# Mutations in a minibinder against a DnaB-like helicase N-terminal domain

The starting design was a helical minibinder of 71 residues, modelled against a DnaB-like helicase N-terminal domain-containing protein from Caballeronia.

Target sequence: MNFESDRFTQAEQRVLACLLQDTRALLRCPNLMPNDFRHGLHGSIFATIRALEKEGQPVNVPSVHAYLCKWWRLTDAGIAAYLQALGAIPVRPPREIGHFAAVMRNGKWT

Starting binder: MSLKERIVKIGREYVKKNGLHKKVKSPKSFEKLKDELAKHLQKEIPKKLATKRELRNFARTILFVAKVESQ

The binder's third helix supplied most of the interface, lying across target residues Pro34, Asn35, Gly40 and Ser44 and reaching Trp71 and Trp72. Its first helix met the target's Asn35, Asp36 and Trp109, while its second rested against Trp72. All structures and binding changes described here were computed by a model, and none was measured. Each design was built on, and compared with, the best one so far, called the reference.

## 1. R60H

R60H gave a large predicted gain. Arg60, in the third helix, had rested against the target's Gly40. Histidine kept that contact and added a hydrogen bond to target Ser44, while binder Asn57 gained one to the Gly40 backbone. A compact polar ring may suit this helix surface better than a long, flexible cation. This design became the reference.

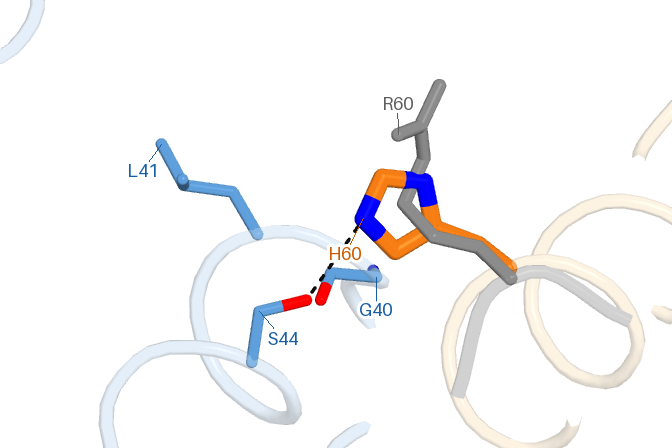
R60H beside target Gly40, Leu41 and Ser44, with the old side chain gray, the new one orange and target residues blue. Only one of the repeated predictions is pictured each time, with dashes for its possible hydrogen bonds; the text follows the consensus of the predictions, so the two can differ.

## 2. N57S

With N57S, computed binding went down. Asn57, in the third helix, had hydrogen-bonded to the backbone of target Arg38 and Gly40 and leaned against Arg38 and His39. Serine kept only the Arg38 bond, probably being too short to span this loop.

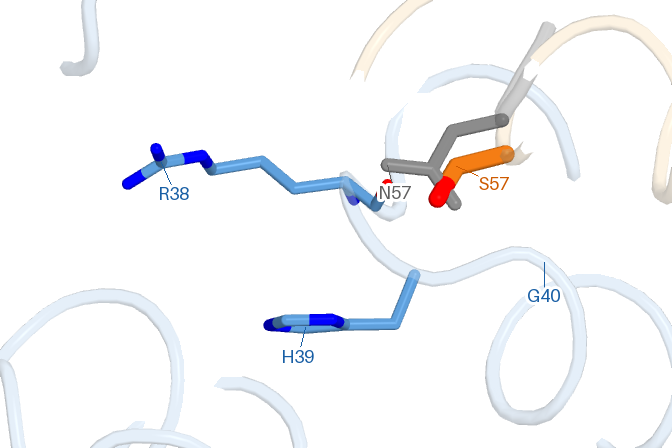
N57S with target Arg38, His39 and Gly40.

## 3. V68Y

V68Y ranked far lower. Val68, late in the third helix, had touched the target's Tyr67. Tyrosine retained this contact, reached target Ala51 and hydrogen-bonded to Glu55. These additions did not explain the loss, although the bulky ring may have been hard to accommodate.

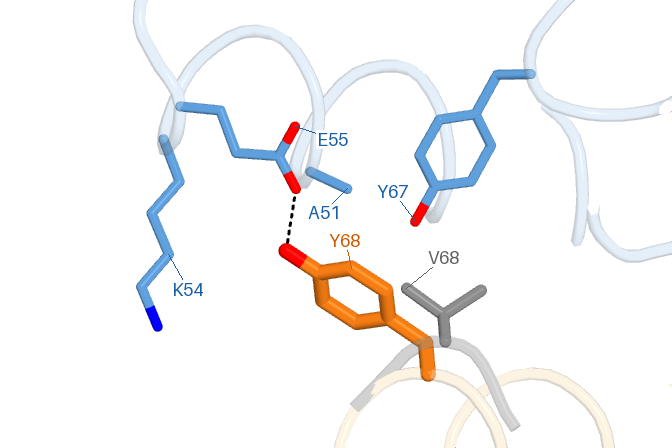
V68Y with target Ala51, Lys54, Glu55 and Tyr67.

## 4. N57K

N57K was expected to hurt considerably. Lysine only grazed target Arg38 and made none of asparagine's backbone hydrogen bonds. Together with the serine result, this suggested that the loop favors an amide of the right reach.

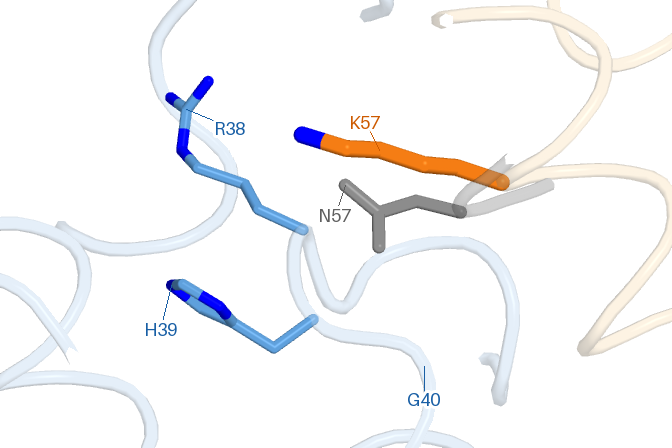
N57K with target Arg38, His39 and Gly40.

## 5. F64V

F64V produced a large predicted loss. Phe64, in the third helix, had sat among the target's Ser44, Ala47, Leu68 and Trp72. With valine, the model could not place the binder reliably, perhaps because so small a side chain left this largely nonpolar pocket unfilled.

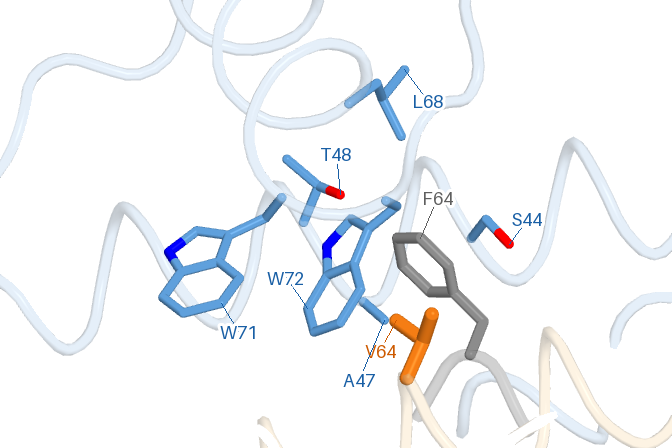
F64V with target Ser44, Ala47, Thr48, Leu68, Trp71 and Trp72.

## 6. F64L

F64L was much less likely to bind, by the model. Leucine is larger than valine and also hydrophobic, yet the binder's position was again uncertain. The pocket seemed to need the size or flat face of an aromatic ring.

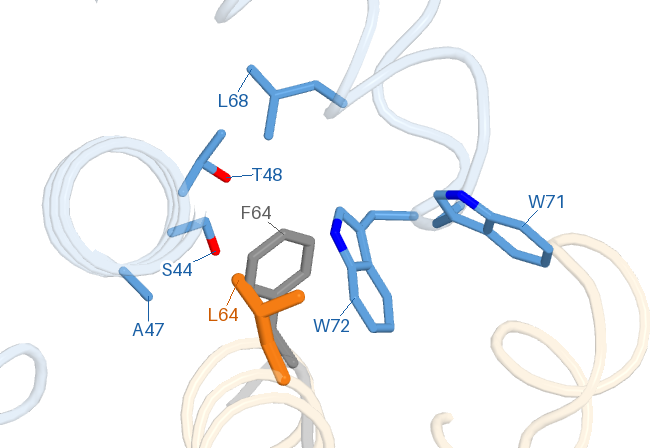
F64L with target Ser44, Ala47, Thr48, Leu68, Trp71 and Trp72.

## 7. P27Q/T61R

Computed binding fell steeply with P27Q/T61R. Pro27, in the second helix, had touched target Trp72 and Leu74, and Thr61, in the third, had nestled against Pro34, Asn35 and Gly43. No dependable complex emerged. Arginine may have crowded that close approach, but the two mutations' effects could not be separated.

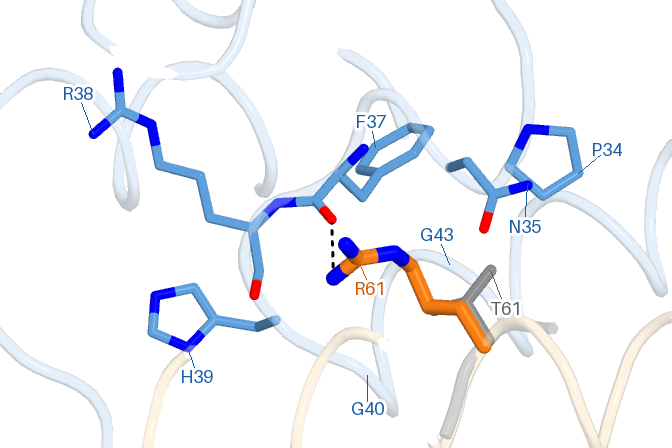
T61R with target Pro34, Asn35, Phe37, Arg38, His39, Gly40 and Gly43.

## 8. F58L

F58L ranked far below the reference. Phe58, in the third helix, had bridged the target's Asn35 and Trp109. Leucine left the docking uncertain, suggesting that the broader aromatic surface helped tie these parts of the site together.

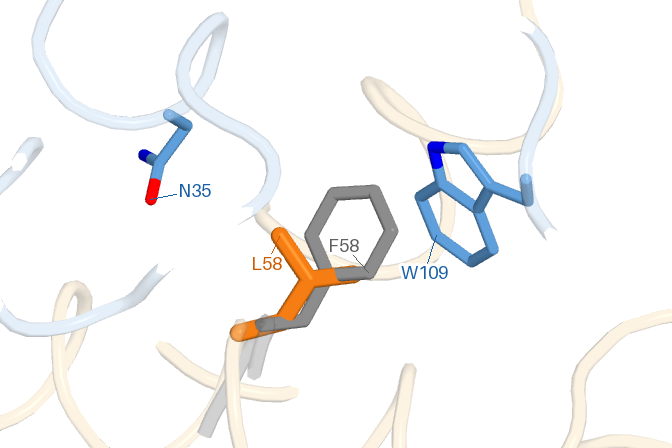
F58L with target Asn35 and Trp109.

## 9. F64S

For F64S, the predicted loss was large. Serine hydrogen-bonded to target Ser44 and still touched Trp72, but lost Ala47 and Leu68. A polar bond apparently could not replace the nonpolar surface that the ring had buried.

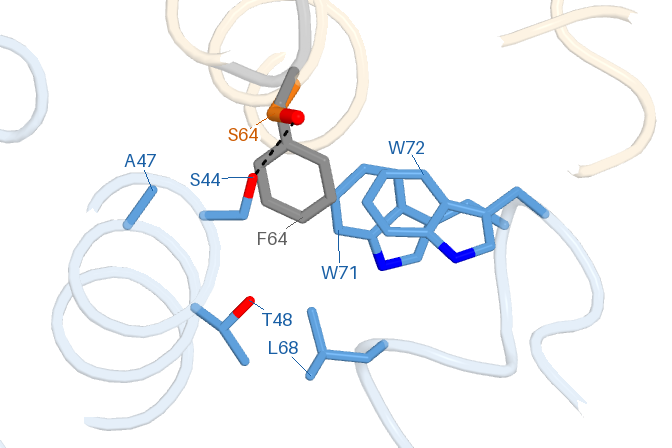
F64S with target Ser44, Ala47, Thr48, Leu68, Trp71 and Trp72.

## 10. F64N/V65I

F64N/V65I was expected to hurt badly. It put an amide in place of the pocket-filling ring and enlarged Val65, which had touched target Pro34. The model found no convincing arrangement. Earlier results made removal of Phe64 a plausible cause, leaving the effect of isoleucine unknown.

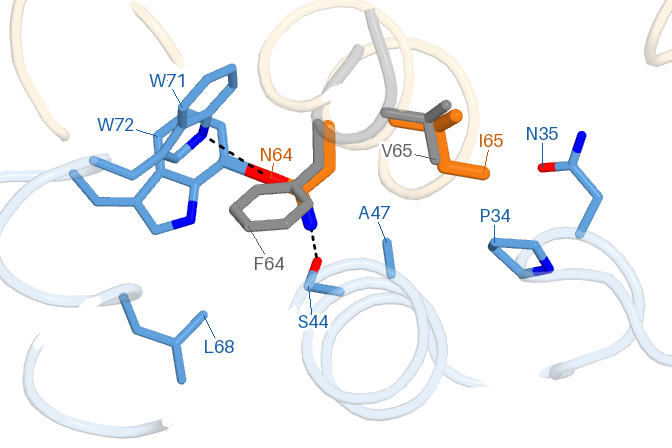
F64N/V65I with target Pro34, Asn35, Ser44, Ala47, Leu68, Trp71 and Trp72.

## 11. V8E

V8E sharply lowered computed binding. Val8, in the first helix, had lain against the target's Asn35. With glutamate, the binder's placement became unreliable, possibly because a charged group replaced a snug nonpolar contact.

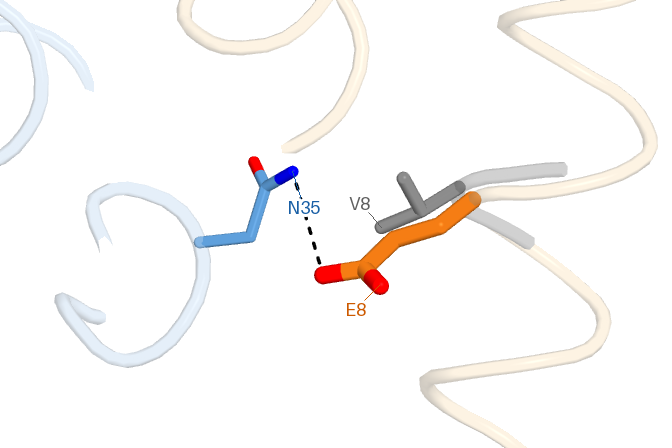
V8E with target Asn35.

## 12. V8T

V8T ranked much lower. Threonine resembles valine in shape but swaps a methyl for a hydroxyl, and it only brushed target Asn35. Like glutamate, it suggested that polarity was poorly tolerated here.

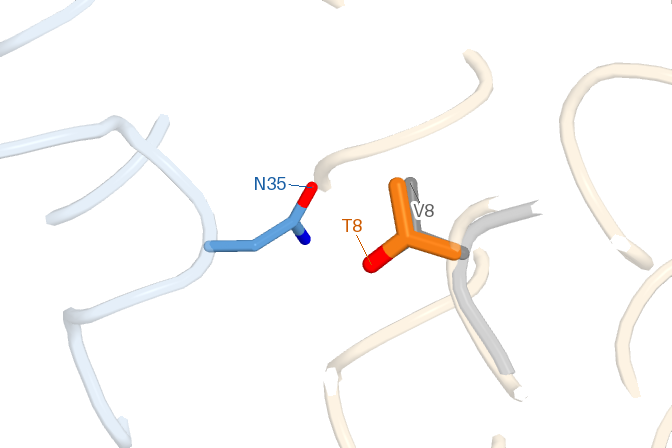
V8T with target Asn35.

## 13. S26E/H60E

S26E/H60E gave a predicted loss. Ser26, in a binder loop, had skimmed target Trp72, whereas Glu26 made no lasting contact. Glu60 touched target Gly40 and Trp72 but lacked histidine's hydrogen bond to Ser44. That missing bond may have mattered, though neither mutation was tested alone.

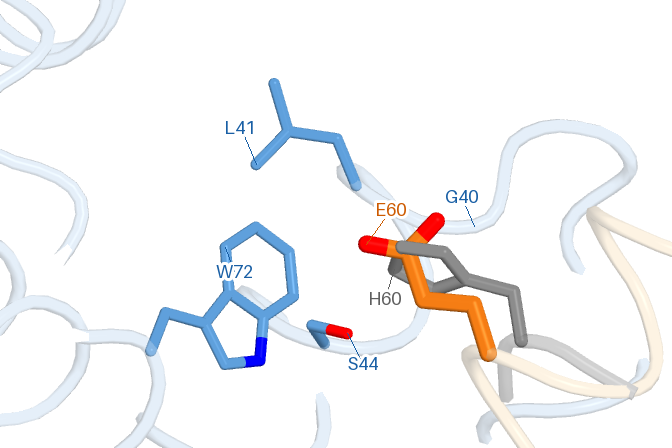
H60E with target Gly40, Leu41, Ser44 and Trp72.

## 14. K4E

K4E made binding far less likely, by the model. Lys4, in the first helix, had formed a salt bridge with target Asp36 and lain along Trp109. Reversing its charge left no trustworthy complex, probably because attraction to Asp36 became repulsion.

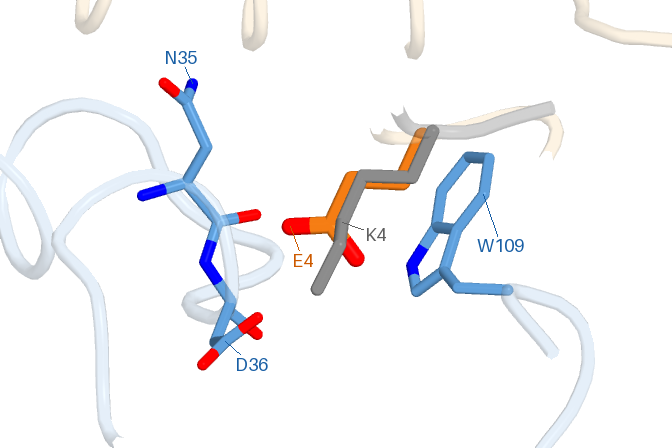
K4E with target Asn35, Asp36 and Trp109.

## 15. T61S

T61S brought a large predicted loss. Serine keeps the hydroxyl but lacks the methyl of Thr61, which had fitted against target Pro34, Asn35 and Gly43. The model could no longer settle the binder, suggesting that this small branch mattered to the fit.

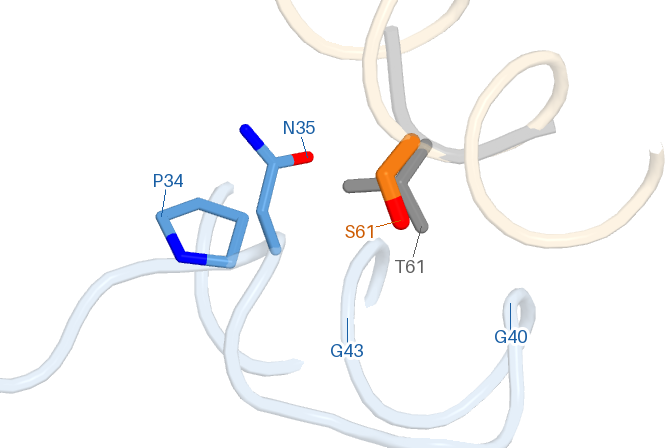
T61S with target Pro34, Asn35, Gly40 and Gly43.

## 16. T61R/K67Y

With T61R/K67Y, computed binding dropped heavily. Lys67, in the third helix, had rested on target Trp71, but the new contacts could not be read reliably. T61R was shared with design 7, making crowding near target Pro34 a reasonable but unisolated suspect.

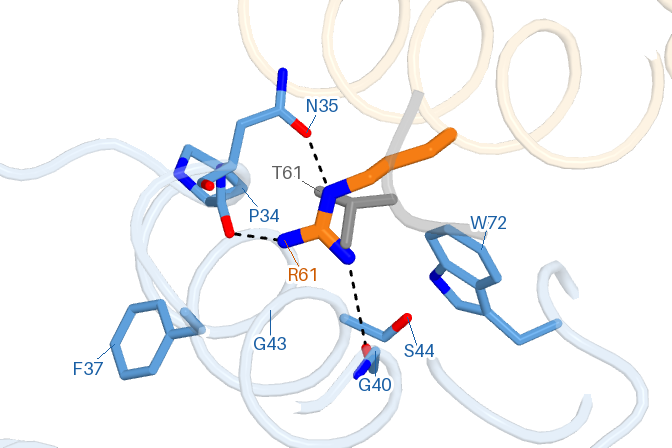
T61R with target Pro34, Asn35, Phe37, Gly40, Gly43, Ser44 and Trp72.

## 17. K25F/K67I

K25F/K67I ranked higher. Loop position 25 had no persistent target contact before or after, while Ile67 touched target Trp71 as lysine had. A nonpolar side chain may suit that indole better, but the contacts did not show which mutation helped. Both were carried into the new reference.

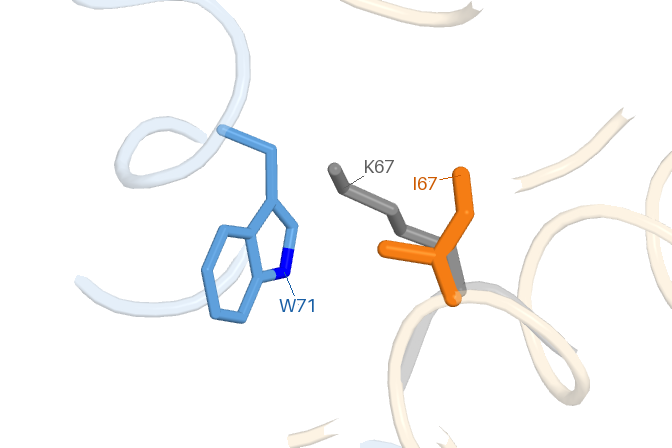
K67I with target Trp71.

## 18. V68A

V68A was expected to hurt greatly. Alanine scarcely reached target Tyr67, which valine had contacted. Since tyrosine had also fared poorly, this position appeared to favor a nonpolar side chain of intermediate size.

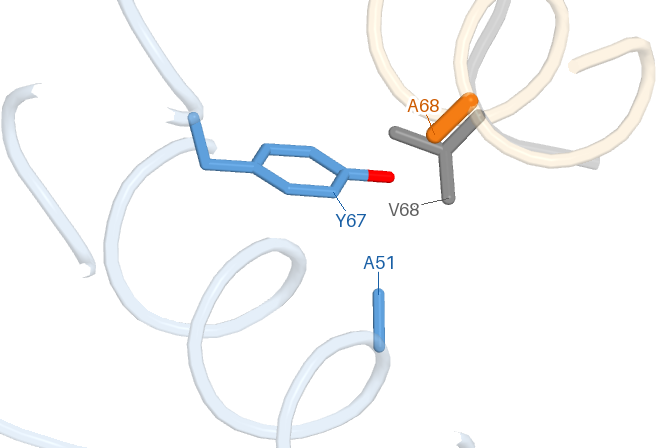
V68A with target Ala51 and Tyr67.

## 19. I7L

I7L raised computed binding substantially. Both side chains at this first-helix position touched target Trp109. With leucine, binder Ile45 and Leu55 also met that tryptophan, and the Leu49 backbone hydrogen-bonded to it, although binder Asn57 lost its contacts with target Arg38. Moving the side-chain branch outward may have let Trp109 settle more fully into the binder. The mutation was retained.

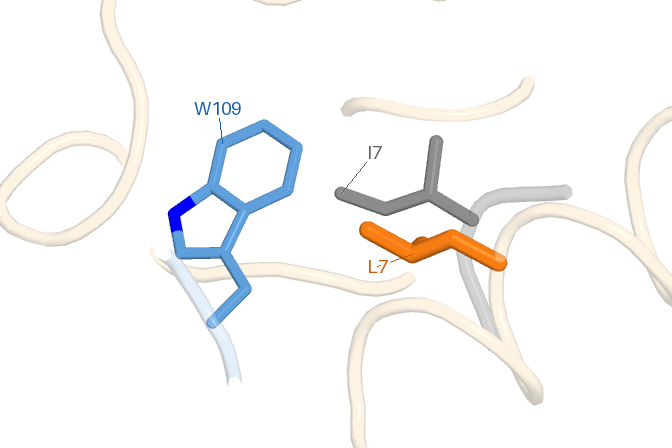
I7L with target Trp109.

## The final design

Design 19 was the best overall. It carried I7L/K25F/R60H/K67I and ranked far above the start, with a confidently predicted interface.

Final binder: MSLKERLVKIGREYVKKNGLHKKVFSPKSFEKLKDELAKHLQKEIPKKLATKRELRNFAHTILFVAIVESQ

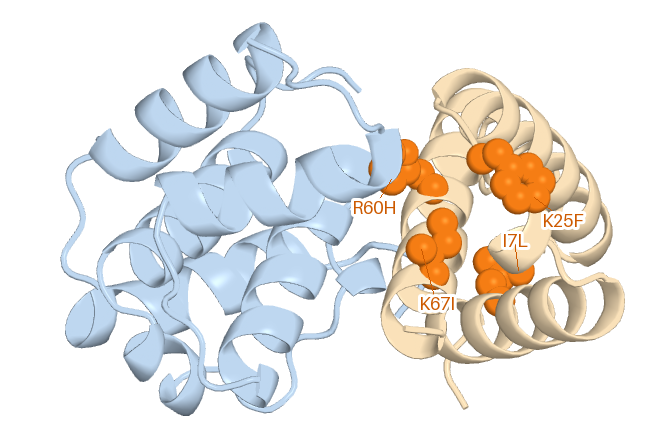
The final complex, with the target pale blue, the binder pale orange and side chains that differ from the start shown as orange spheres.

## What the predictions favor

The predictions favor a hydrophobic cradle for the target's Trp109, built from binder Leu7 and Phe58 with Leu3, Ile45 and Leu55. Nearby, they favor a positive charge at binder position 4, facing target Asp36, and nonpolar Val8 against Asn35.

Along the binder's third helix, the preferred residues are Asn57 for the target's Gly40 backbone, His60 for Ser44, and small, branched Thr61 for the close approach to Pro34 and Gly43. Binder position 64 appears to need an aromatic ring among target Ser44, Ala47, Leu68 and the Trp71/Trp72 pair. Medium-sized Val68 suits target Tyr67, and Ile67 is compatible with Trp71, though its benefit was seen only alongside Phe25.

The predictions argue against shrinking either interface phenylalanine, placing an acid opposite target Asp36, making binder position 8 polar, or resizing positions 57, 61 and 68. An added hydrogen bond did not rescue designs that changed Phe64 or Val68, so a close fit appears to come first on this target.